A loop glutamate stands out on this site of an alphaproteobacterial response regulator, flanked in the starting model by two tyrosines from an antibody Fv. The structures and binding outcomes here are all predictions, with no measurements behind them.

Target: MQKTVLVVEDEVLIAMDMQATLECLGWIVMGPTPTVKGALGLMDRELPAVAILDMNLGRELVTPVAEALRDREVPFLIASACVDPVALGGAVFEGVTNIGKPFNERGIATALAALDLPGLS

Starting Fv: VH: EVQLVQSGAEVKKPGSSVKVSCKASGGTFNNYTFSWVRQAPGQGLEWMGGITTVYGTVNYAQKFQGRVTITADESTSTAYMELSSLRSEDTAVYYCARSKLDSRRLEIWGQGTLVTVSS VL: NFMLTQPHSVSESPGKTVTISCTRSSGSIRKNYVYWYQQRPGSAPTTVIYRNDKRASGVPDRFSGSIDSSSNSASLTISGLKTEDEADYYCQSYDNSTSTYVFGGGTKLTVL

H: and L: mark the binder's heavy and light chains, each numbered sequentially, and unprefixed residues belong to the target. That glutamate, E94, touched L:Y33 and H:R104 and hydrogen-bonded to L:Y35. The light chain also engaged R70, D71 and E73, while the heavy chain reached R70, A114 and D116.

## H:N31→W

H:N31→W fell far below the parent sequence in predicted binding. The CDR-H1 asparagine had rested against A114, and the mutant could not be placed reliably. An indole may be too bulky there.

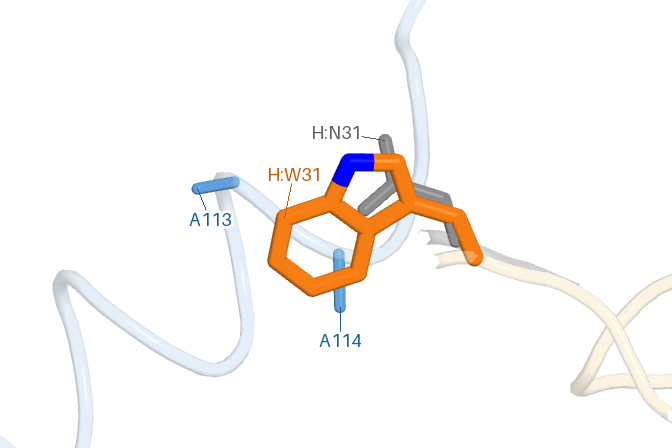
H:N31→W, with the old side chain gray, the new one orange, and target residues A113 and A114 blue. Each close-up shows one of several predicted models, with close polar atoms joined by dashes; the description keeps to bonds found in a majority of the models.

## L:Y33→F

L:Y33→F brought a large predicted loss in complex formation. This CDR-L1 tyrosine had covered A91, V92 and E94. Phenylalanine removes only the hydroxyl, suggesting that the polar tip mattered, although the parent's contacts did not show why and the mutant's pose was uncertain.

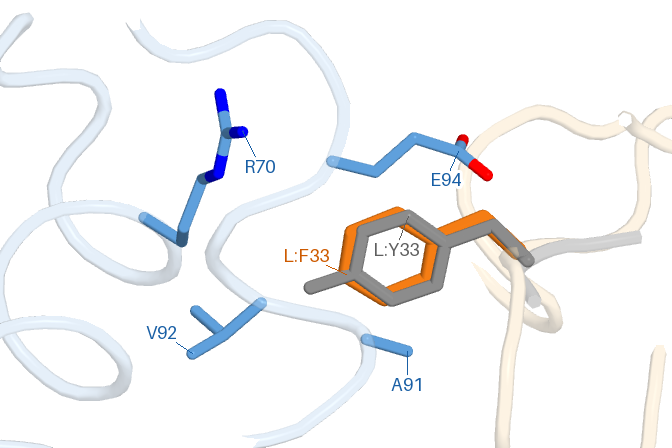
L:Y33→F overlaid on the parent's pose, with R70, A91, V92 and E94.

## L:N96→L

With L:N96→L, predicted affinity dropped steeply. The CDR-L3 asparagine had only grazed V86, and leucine gave no dependable complex. So slight a contact did not explain the loss.

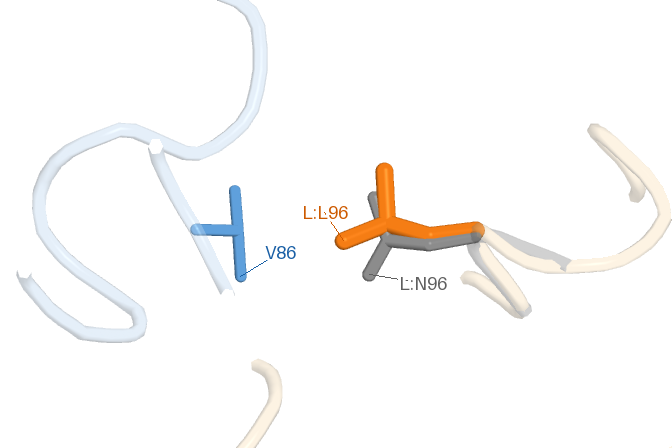
L:N96→L overlaid on the parent's pose, beside V86.

## H:L101→Y

The model said H:L101→Y greatly weakened the interface. Leucine in CDR-H3 had leaned on A114, whereas the mutant had no trustworthy placement. A large, rigid ring probably needed more room than was available.

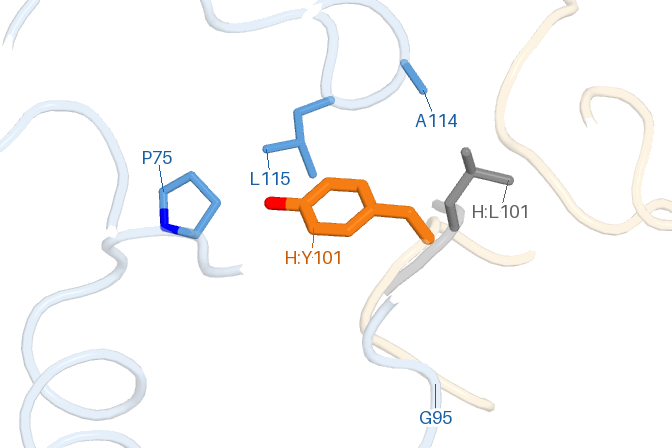
H:L101→Y with P75, G95, A114 and L115.

## H:N31→M

Carrying H:N31→M, the binder was predicted to interact far more weakly than the parent sequence. No convincing arrangement replaced the asparagine's contact with A114. Methionine and tryptophan are both largely hydrophobic, so lost polarity may explain the two results better than bulk.

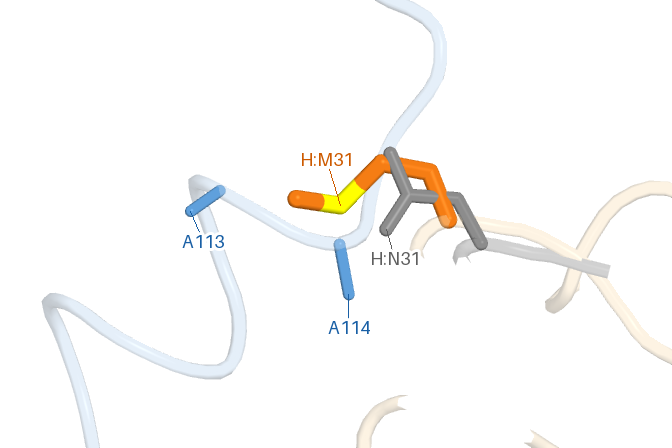
H:N31→M near A113 and A114.

## H:L101→V

Swapped into the parent sequence, H:L101→V boosted predicted binding and was carried forward. Valine kept the A114 contact. Elsewhere, H:N31 gained a hydrogen bond to the A113 backbone, L:N96 settled against V86, and H:D102 met L115 while losing its backbone hydrogen bond to R70. The shorter side chain may have let the surfaces seat more closely, which would also fit the tyrosine result.

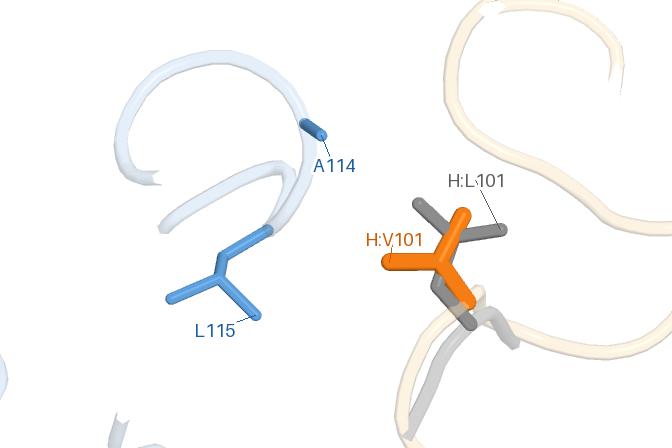
H:L101→V beside A114 and L115.

## L:Y33→T

L:Y33→T badly underperformed the parent sequence in the predictions, and its binding geometry was unresolved. Threonine has a hydroxyl but lacks the reach to span A91, V92 and E94 as tyrosine had. Together with phenylalanine, this suggested a need for both ring and hydroxyl.

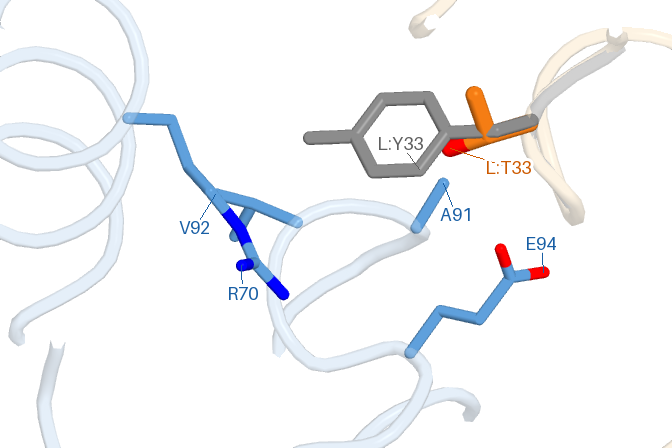
L:Y33→T superimposed on the parent's pose, with R70, A91, V92 and E94.

## H:V54→L

The computed consequence of H:V54→L was a heavy loss in binding. The CDR-H2 valine had sat against A114, and leucine yielded no reliable pose. An extra carbon and different branching may have spoiled a close fit.

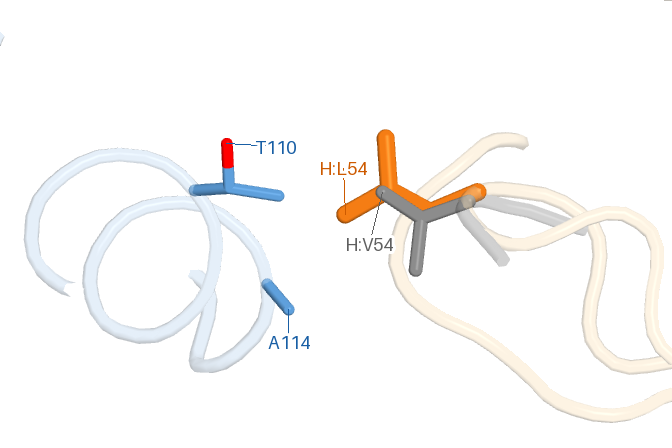
H:V54→L near T110 and A114.

## H:D102→H

H:D102→H sent expected affinity sharply down. The CDR-H3 aspartate had lain against L115, while the mutant's contacts could not be trusted. Histidine adds bulk and removes a negative charge near R70, and either could have hurt.

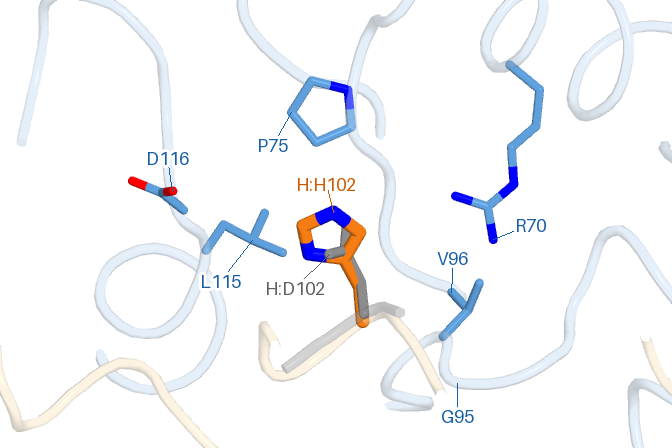
H:D102→H with target residues including R70, P75, L115 and D116.

## L:Y94→R

In the model, L:Y94→R severely weakened the interface. This CDR-L3 tyrosine had scarcely reached the target's E94, so direct contacts left the result unexplained. Offering the glutamate a positive partner produced no credible complex.

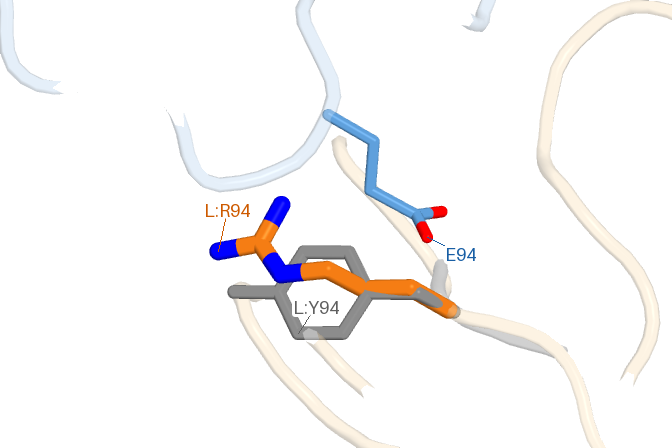
L:Y94→R overlaid on the parent's pose, with the target's E94.

## L:K31→S

With L:K31→S, the binder formed a stronger predicted interaction and became the parent sequence. Lysine and serine alike only brushed V86 and A91, but neighbouring L:N32 now rested on E94. The benefit was plausibly indirect, through a small adjustment of CDR-L1.

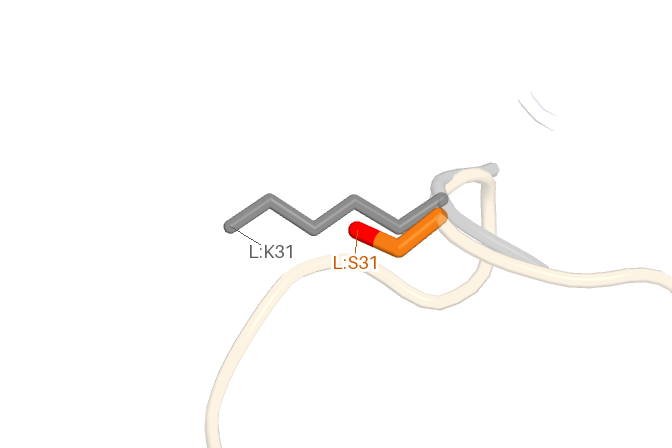
L:K31→S, with no target residue close enough to draw.

## H:R104→Q

Introducing H:R104→Q greatly impaired predicted binding. The CDR-H3 arginine had lain against E94, and the glutamine mutant could not be positioned with confidence. Losing positive charge beside a glutamate was a plausible cause, though the pair had shown no salt bridge.

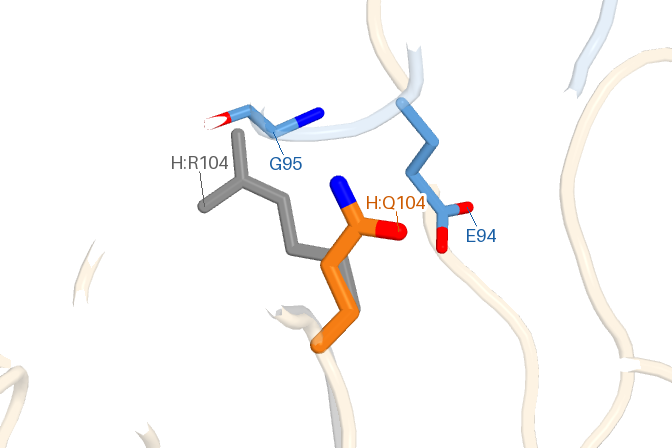
H:R104→Q superimposed on the parent's pose, near E94 and G95.

## H:D102→I

H:D102→I ranked far behind the parent sequence in computed binding. Isoleucine might seem a natural partner for L115, which the aspartate had touched, but no well-defined complex emerged. As with histidine, the position appeared to prefer something small and acidic.

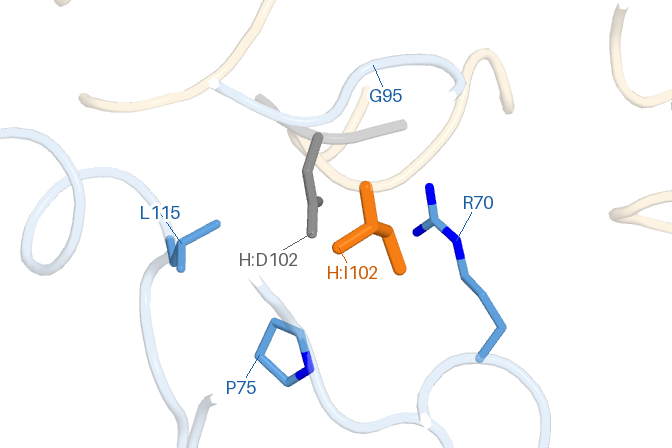
H:D102→I overlaid on the parent's pose, with R70, P75, G95 and L115.

## H:N31→K

H:N31→K gave a predicted gain in complex formation and was kept. Lysine preserved the A114 contact and the hydrogen bond to the A113 backbone, adding another to the L115 backbone. H:K100 gained packing and a salt bridge with D116, while H:Y32 lost its hydrogen bond to D116 and H:V101 left A114.

Backbone carbonyls at a helix's C-terminal end suit a positive hydrogen-bond donor. That could explain why lysine differed from methionine and tryptophan, although those were tested in an earlier parent.

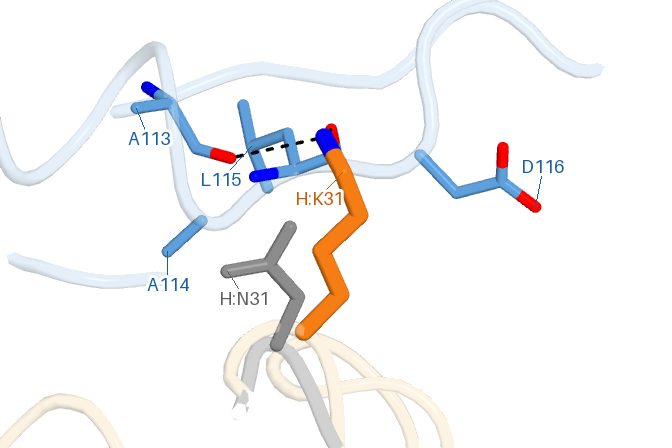
H:N31→K with A113, A114, L115 and D116.

## H:Y55→N

Predicted affinity fell a long way with H:Y55→N. The CDR-H2 tyrosine had pressed against T110, and the mutant's placement was doubtful. Asparagine was probably too small to replace the ring's broad surface.

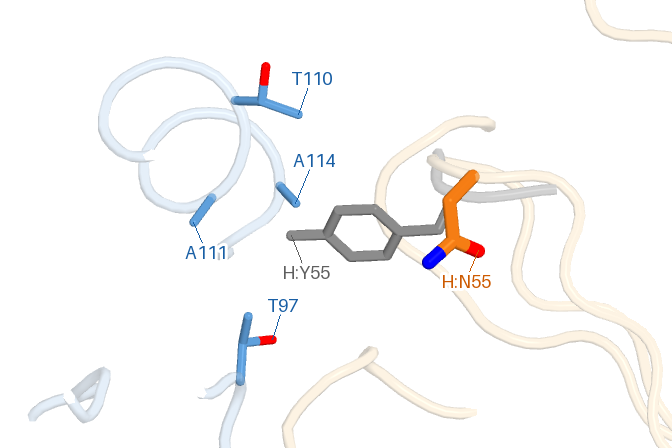
H:Y55→N superimposed on the parent's pose, with T97, T110, A111 and A114.

## H:R104→Y

According to the model, H:R104→Y made the interface much weaker. Tyrosine still touched E94 and also reached G95, but H:K31 lost its bond to the A113 backbone, L:N32 came off E94, and L:N96 lost its packing against V86. The ring may have shifted the whole Fv, and like glutamine it removed a positive charge.

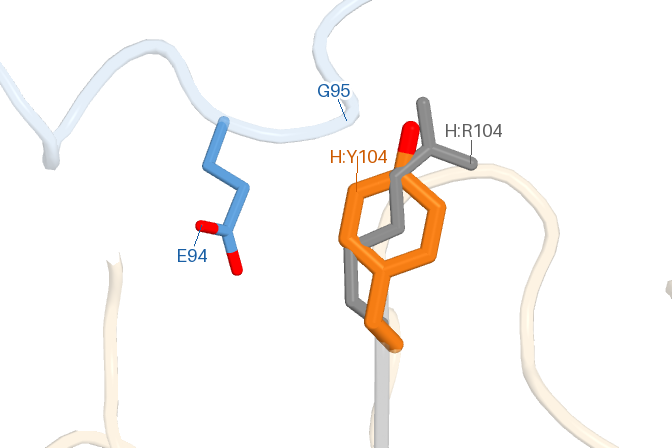
H:R104→Y beside E94 and G95.

## L:R30→G

Carrying L:R30→G, the binder roughly matched the parent sequence in predicted binding, and the mutation was not retained. Either residue made only glancing contact with A91, so this CDR-L1 side chain probably contributed little.

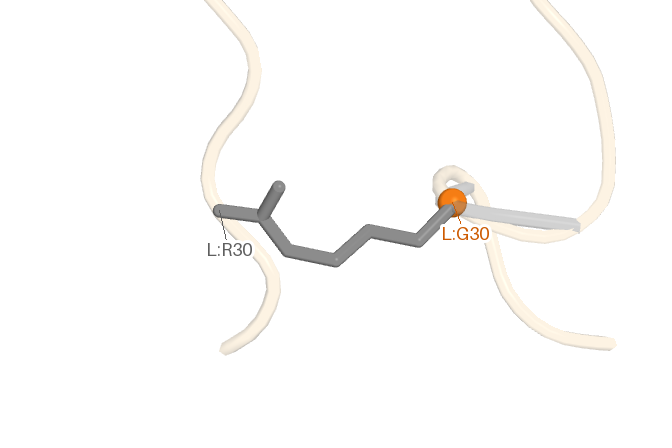
L:R30→G, with no target residue near enough to show.

## What the predictions favored

The best design combined H:L101→V + L:K31→S + H:N31→K. It ranked far above the start in predicted binding, with a confidently modelled interface.

Final Fv: VH: EVQLVQSGAEVKKPGSSVKVSCKASGGTFNKYTFSWVRQAPGQGLEWMGGITTVYGTVNYAQKFQGRVTITADESTSTAYMELSSLRSEDTAVYYCARSKVDSRRLEIWGQGTLVTVSS VL: NFMLTQPHSVSESPGKTVTISCTRSSGSIRSNYVYWYQQRPGSAPTTVIYRNDKRASGVPDRFSGSIDSSSNSASLTISGLKTEDEADYYCQSYDNSTSTYVFGGGTKLTVL

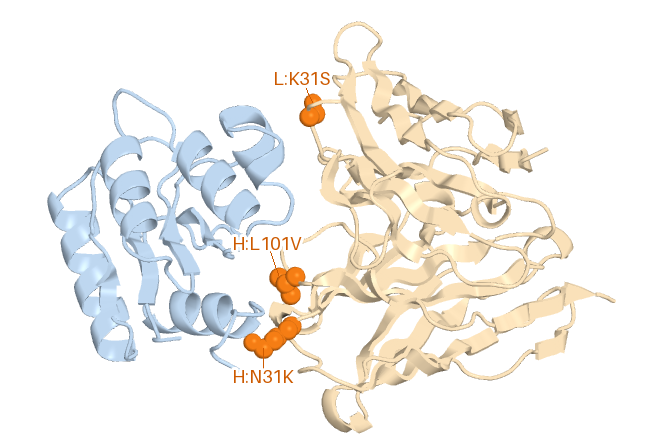
The whole final complex, with the target pale blue, the binder pale orange, and side chains that differ from the start as orange spheres.

Along T110 to D116, the predictions favored a lysine at H:31 donating hydrogen bonds to the backbone, compact valines at H:54 and H:101, tyrosine at H:55 and aspartate at H:102. Around E94, they favored tyrosine at L:33 and arginine at H:104, with a small serine at nearby L:31.

The final model also had L:N32 and L:Y35 hydrogen-bonded to E94, L:Y50 and L:R51 holding E73, and H:K100 paired with D116. Those positions were never mutated, but their contacts suggested that this acidic surface suits donors and positive charges.

The predictions argued against enlarging the valines near A114, putting hydrophobic residues at H:31, trimming the contacting tyrosines, or removing the charges at H:102 and H:104. They also favored leaving L:Y94 and L:N96 alone, since a faint contact did not guarantee that a position was free to change.